Reading a nanobody interface on SixA

The target is SixA, a phosphohistidine phosphatase from Geovibrionaceae.

Target sequence: MEKTGGKSLFNVRINQVNVMRQYFIRHAHAQERHEWEEDDMLRPLTAEGKRRMELAARRYFSMYPAPYHVVTSEAVRAMQTAEIVCGVTKGELVREPLLNPGADIACWLEAVKKLPGNTTTAFVGHEPDMTDFLSFYMAGSSMEIVLKKGSICHLENRHLVNLVQQKLLTD

The binder, a nanobody numbered sequentially along its chain, starts as: QVQLVESGGGLVQVGGSLRLSCVVSGSDFDRYDVGWYRQAPGKRREMVADIRRRGKTDYAGSVKGRFTISRDNAKKTSYLQMNNVKPEDTGVYYCRLIGPKDYWGQGTQVTVSS

Predicted starting complex, target first:
């Protein structure tokens, strides 16, 4: 597996059909912020958060194409979510500081545009940053979107295919 | 250069009120969540409250219902309103920016007298 900790991707896999497929995944359930004493960037997933994310990823990616790349915020909770997705899908993990908490729409757009328009990529990030970006990306304006922890928003050629809350994948 | 300056600390009687302010310079304040933390002598620093970029708040159980966190993005300022203070609220109060980077203020002392 090629590691690119914030560096440019060297080998970008592409879809055999000319489609841009993008998954936007909110990091799974993490330890509570008010009970975490360390740097917030280090705040990890709970054990239950990890278990539910693995179940959700297995279920969703048994029905829809696996991402070739899983591009993630450097926050530990996001990296752990991305690692779980990579373990299920065999995608390549890519660290992307542009997705770190507090990222604005321009940061997200820049990160998304680094990949060719005919590949399959998952992006792991934070709220409200991700739904702010998705509103702009899909509609060019503000929309009220609820994306709960560990949930998946699935686009193809910038069209919404699915928005699936994790509970629906884990029972 | 990002700077966080807390103010409003001091001596307050049990049951009284105090309002802390954290003025931030040198950053895109709008991109950060703000946390208030406190440290009593001989104890670990603990989170008291935080407020997200879009205004969602969260509180430690020990202060819920008594403290209110707020933010004014135009003034790059967060406030912690402390009502019905108790002796256990004594300590140094710090503000923290949580986001692309992690920044801390130098703290302001709150002393609750009986």
């Amino acid at each position: 597996m090629e590691k690119t900790g914030g560096k440019s991707l060297f080998n970008v896999r592409i879809n055999q059909v000319n489609v841009m497929r993008q998954y936007f995944i909110r990091h799974a359930h993490a330890q509570e912020r008010h009970e975490w004493e360390e740097d917030d960037m280090l705040r990890p997933l709970t054990a239950e958060g990890k278990r539910r994310m693995e179940l959700a990823a297995r279920r969703y990616f048994s029905m829809y194409p696996a991402p070739y790349h899983v591009v993630t915020s450097e926050a530990v909770r996001a990296m752990q979510t991305a690692e779980i997705v990579c373990g299920v899908t065999k995608g390549e993990l890519v660290r992307e500081p542009l997705l770190n908490p507090g990222a604005d729409i321009a940061c997200w757009l820049e990160a998304v545009k680094k990949l060719p328009g005919n590949t399959t990529t998952a992006f792991v990030g934070h709220e409200p940053d991700m739904t702010d970006f998705l509103s702009f990306y899909m509609a060019g304006s503000s929309m009220e979107i609820v994306l709960k922890k560990g949930s998946i928003c699935h686009l193809e050629n910038r069209h919404l295919v699915n928005l699936v809350q994790q509970k629906l994948l884990t029972d | 250069q990002v700077q966080l300056v807390e103010s409003g600390g001091g001596l307050v009687q049990v049951g009284g009120s105090l309002r802390l302010s954290c003025v931030v310079s040198g950053s895109d304040f709008d991109r950060y969540d703000v946390g208030w933390y406190r440290q009593a002598p001989g104890k670990r620093r603990e989170m008291v409250a935080d407020i997200r970029r879009r205004g969602k708040t969260d509180y430690a159980g020990s202060v819920k219902g008594r403290f209110t966190i707020s933010r004014d993005n135009a003034k790059k300022t967060s406030y912690l309103q402390m009502n019905n203070v108790k002796p256990e609220d004594t300590g140094v109060y710090y503000c923290r920016l949580i986001g692309p980077k992690d920044y801390w203020g130098q703290g302001t002392q709150v002393t609750v007298s009986s």

The site spans helices and loops, including target residues 33–41, 100–107 and 126–129. All structures and outcomes here are computed: a prediction, not an experiment, settles each comparison. Every round mutates the best design so far, the incumbent. The first incumbent has no reliable pose on the target.

How would R31N in CDR1, R54K in CDR2 and D102T in CDR3 together change engagement with the target? They are predicted to weaken it. Neither design settles into a dependable pose, so contacts cannot explain the loss, and the starting sequence stays.

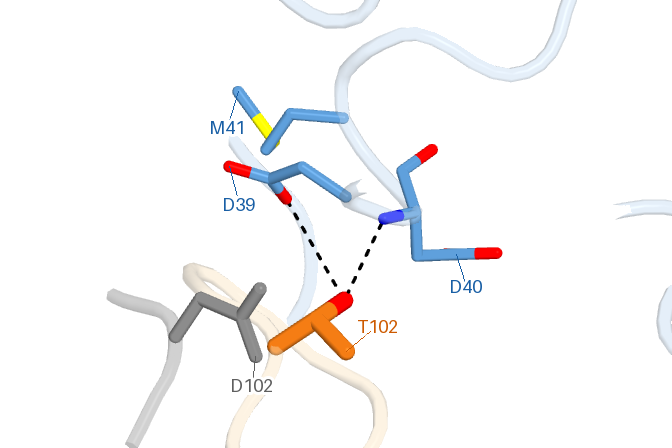
D102T near target Asp39, Asp40 and Met41, with the old side chain gray, the new one orange and target residues blue. In every panel, a dashed line is a polar contact in that particular model; the description keeps to bonds found in a majority of the models.

Would the P100T variant bind less well than the incumbent? No, it is predicted to bind better, and it takes over. A credible pose emerges, with the new CDR3 threonine brushing target Met41, Asn100 and Pro101. Such light contact suggests that the gain comes from releasing proline's constraint on the backbone.

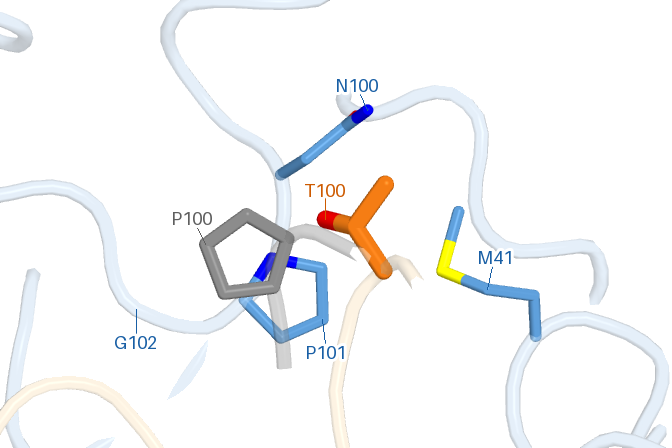
P100T beside target Met41, Asn100, Pro101 and Gly102.

Does G99S, next door in CDR3, improve or worsen binding? It worsens predicted binding sharply. Binder Gly99 only grazes target Met41, yet with serine the pose becomes uncertain. The loop may need a backbone shape that glycine adopts easily, or may lack room for a side chain.

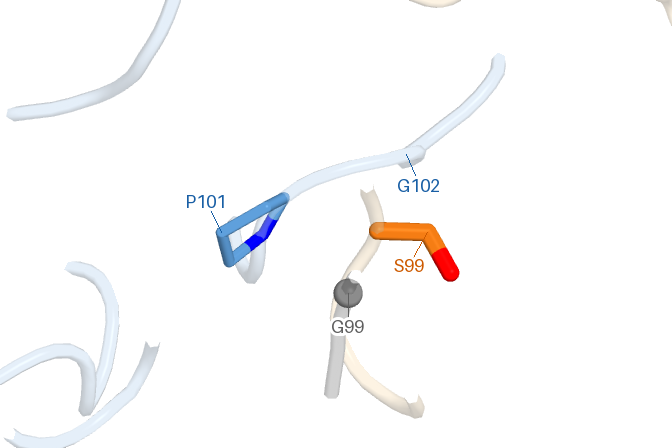
G99S near target Pro101 and Gly102.

Does R54G compromise recognition of the target? No, predicted recognition improves, and the mutation is kept. Binder Arg54 packs against target Pro128 and forms a salt bridge with target Asp132, whereas glycine just skims the proline. However, binder Arg53 now packs against Pro128. Removing one long side chain seems to let its CDR2 neighbor settle, which may be worth more than the salt bridge.

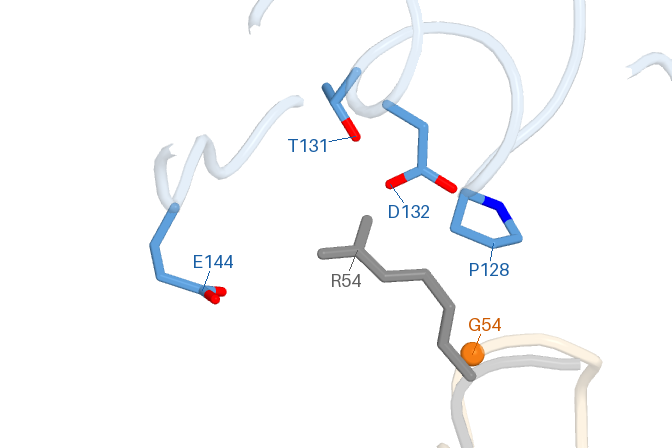
R54G with target Pro128, Thr131, Asp132 and Glu144.

True or false: D102T on its own would outperform the incumbent? False, it is predicted to fall far short. Binder Asp102 lies close to target Asp39, so removing its negative charge might seem helpful. Instead the model can no longer place the nanobody with confidence, a loss the contacts do not explain.

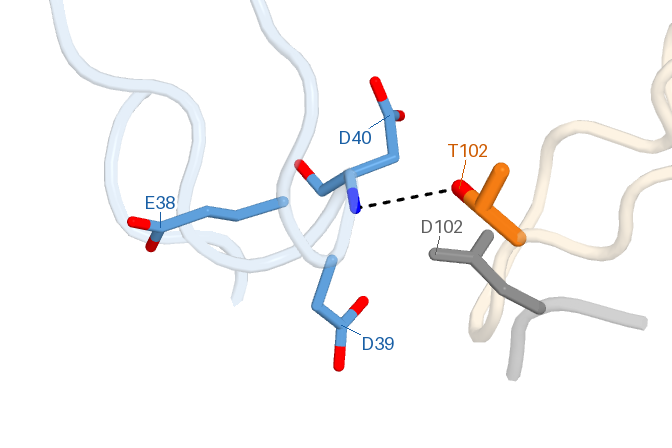
D102T beside target Glu38, Asp39 and Asp40.

How would K101S in CDR3 change engagement? It is predicted to weaken it. Neither lysine nor serine holds a lasting contact with the target. The lysine may help indirectly, perhaps by offering positive charge toward a largely acidic site.

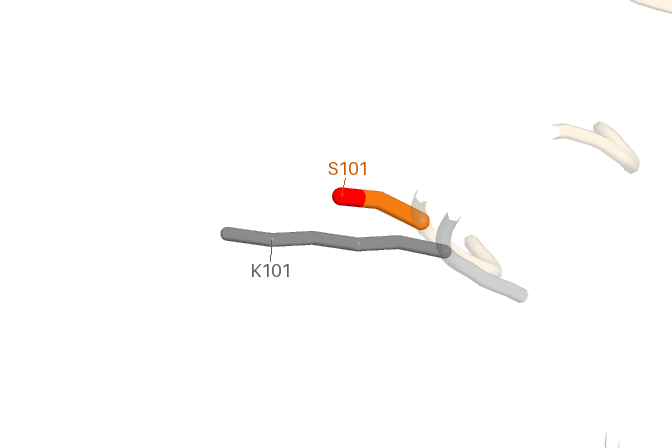
K101S, with no target residue close enough to be drawn.

Would the D102L variant bind less well than the incumbent? Yes, far less well in the prediction. Leucine also removes the like-charge pairing with target Asp39, and again no dependable pose remains. Neither a polar nor a hydrophobic replacement has worked alone, so simple repulsion is a poor guide here.

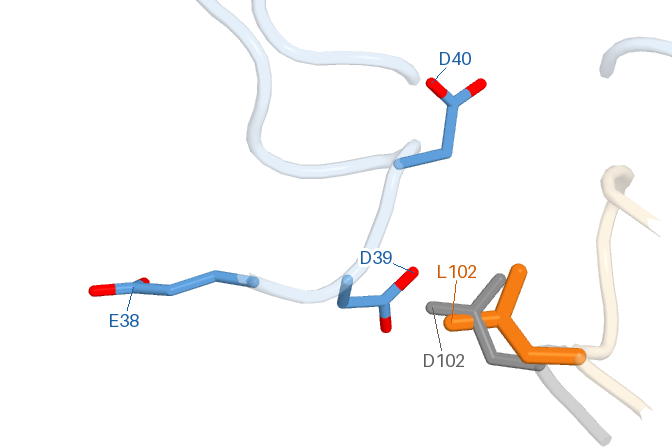
D102L beside target Glu38, Asp39 and Asp40.

Does combining T57I in CDR2 with T100A and D102T improve or worsen binding? Neither; it looks neutral in the prediction, and the incumbent stays. Binder position 57 has no persistent target contact either way, and alanine at 100 touches the target lightly, as threonine does. Binder Thr102 hydrogen bonds to the backbone of target Asp40, while framework Arg44 loses its salt bridge with target Glu37. D102T is tolerated in this company, so its cost depends on the surrounding sequence.

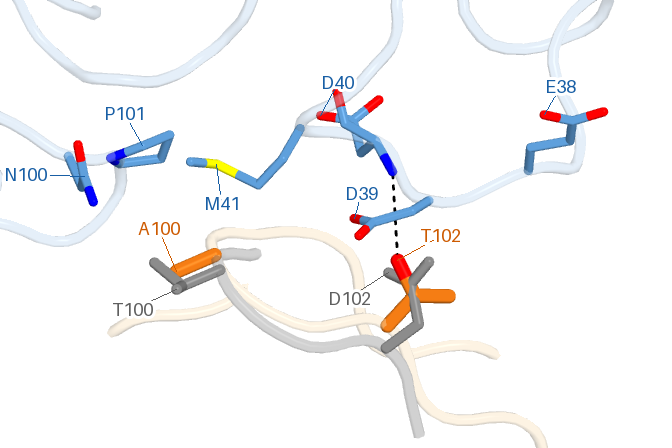
T100A and D102T with target Glu38 through Met41, Asn100 and Pro101.

Do D50N in CDR2 and R96K and T100I in CDR3 compromise recognition? Yes, predicted recognition suffers badly, and the pose becomes unreliable. Asparagine gives up the charge that binder Asp50 uses in a salt bridge with target Arg33. Lysine shortens binder Arg96, which grazes target Glu38 and Asp40, and isoleucine adds bulk near target Met41. Any of these could be responsible.

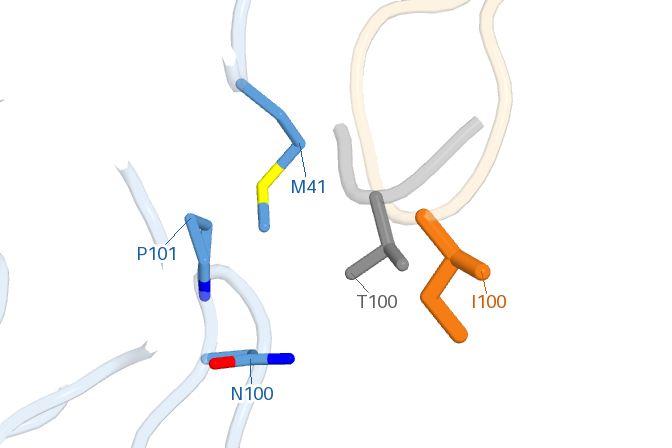
T100I, laid onto the earlier design's pose, near target Met41, Asn100 and Pro101.

True or false: T100G would outperform the incumbent? False, it is predicted to do much worse. Binder Thr100 makes only glancing contacts with target Asp39, Met41, Asn100 and Pro101, but with glycine there is no trustworthy pose. A second glycine beside binder Gly99 may leave CDR3 too flexible.

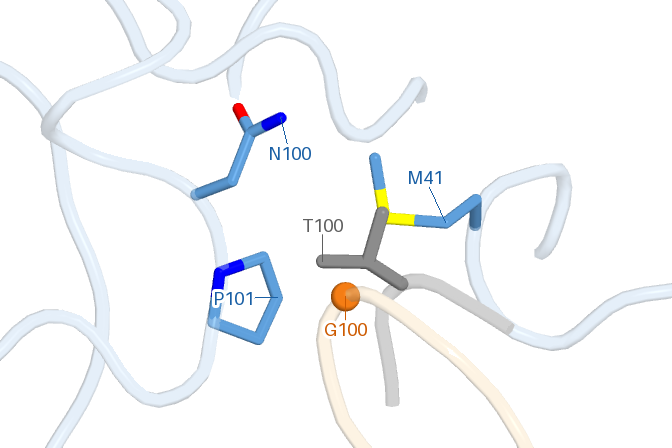
T100G near target Met41, Asn100 and Pro101.

How would D30N in CDR1, together with T57I and T100A, change engagement? It is predicted to strengthen it, and this variant becomes the incumbent. Binder positions 30 and 57 make no consistent target contact before or after, and Ala100 still brushes target Met41, Asn100 and Pro101. Shedding a negative charge may suit the acidic site, but the contacts reveal no cause, and no single mutation can take the credit.

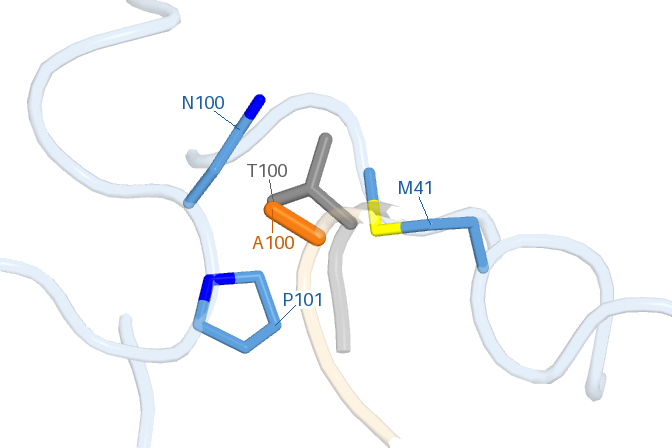
T100A beside target Met41, Asn100 and Pro101.

Would the G54R variant bind less well than this incumbent? Yes, much less well according to the model. The restored arginine regains its packing on target Pro128 and its salt bridge with target Asp132, but binder Arg53 stops packing against target Gly102. As before, arginine at 54 appears to gain contacts at its neighbor's expense.

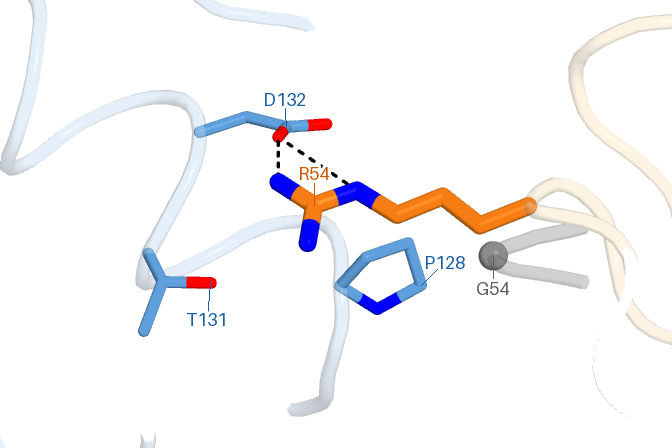
G54R with target Pro128, Thr131 and Asp132.

Does A100G improve or worsen binding? It greatly worsens predicted binding. Alanine's light touches give way to a hydrogen bond between the backbones of the glycine and target Pro101, and binder Arg31 gains one to the backbone of target Gly102. Meanwhile framework Met47 loses its packing on target Arg33. The looser loop may shift the nanobody in a way that the new bonds cannot repay.

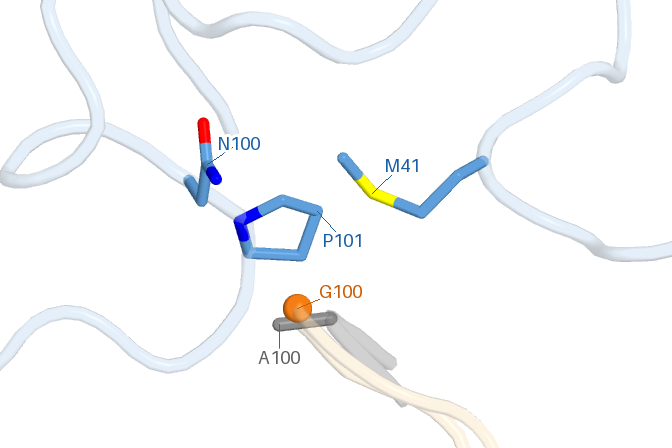
A100G beside target Met41, Asn100 and Pro101.

Do R31S, R53N and G54Y together compromise recognition? Yes, severely in the prediction, which yields no convincing pose. In the incumbent, binder Arg31 packs on target Gly102 and pairs with target Asp104. Binder Arg53 lies against target Pro101, Gly102 and Pro128, hydrogen bonds to the Glu127 backbone and forms a salt bridge with Asp129. Serine and asparagine lack that reach and charge, and tyrosine may crowd position 54, though the effects cannot be separated.

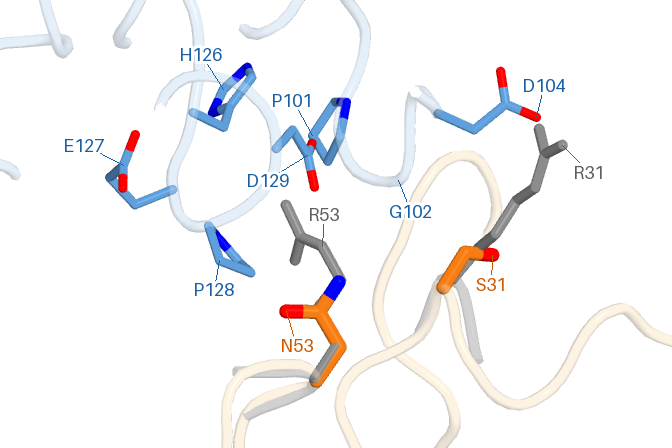
R53N and R31S, laid onto the earlier design's pose, with target Pro101, Gly102, Asp104 and His126 through Asp129.

True or false: D50L, R53M and G54E, all in CDR2, would together outperform the incumbent? False, the variant is predicted to trail far behind, and its pose is uncertain. Methionine keeps much of binder Arg53's length but cannot form its salt bridge with target Asp129. Glutamate brings negative charge toward target Asp132, and leucine replaces binder Asp50, which by now only grazes target Arg33. A charge mismatch is plausible, but no one mutation is isolated.

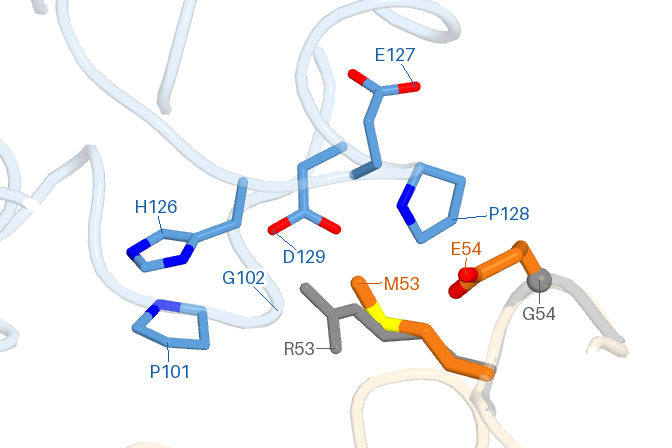
R53M and G54E, laid onto the earlier design's pose, with target Pro101, Gly102 and His126 through Asp129.

The best design overall carries D30N, R54G, T57I and P100A. It is predicted to bind far better than the start, with moderate confidence in the modelled interface.

Final sequence: QVQLVESGGGLVQVGGSLRLSCVVSGSDFNRYDVGWYRQAPGKRREMVADIRRGGKIDYAGSVKGRFTISRDNAKKTSYLQMNNVKPEDTGVYYCRLIGAKDYWGQGTQVTVSS

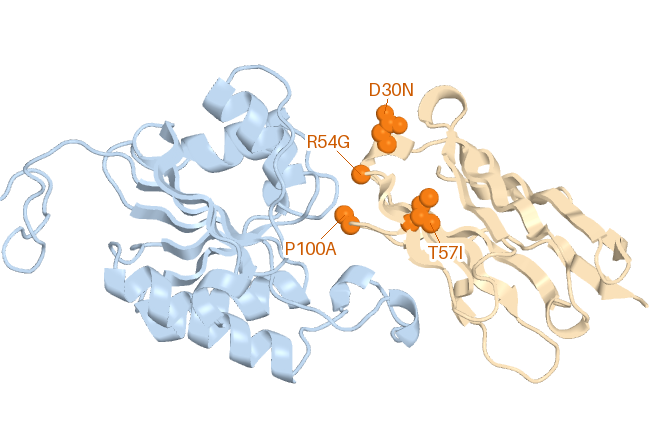
The final complex, with the target pale blue, the binder pale orange and side chains that differ from the start as orange spheres.

The predictions favor long, positive side chains facing this target's acidic residues: binder Arg31 at Asp104, Arg44 at Glu37 and Arg53 at Asp129, with Arg96 hydrogen bonding to the Glu38 backbone. Target Arg33 is met by a salt bridge from binder Asp33 and by packing from binder Met47, Arg52 and Ile98, despite Arg52's like charge. These roles are read from the modelled contacts, as none of these binder positions is mutated alone.

Around those contacts, the predictions favor glycine at binder positions 54 and 99, a small side chain such as alanine or threonine at 100, and keeping Lys101 and Asp102. They argue against arginine at 54, proline or glycine at 100, and replacing Asp102 alone merely because it faces another acid. An added salt bridge or hydrogen bond can accompany weaker predicted binding, so check what the rest of the interface gives up for it.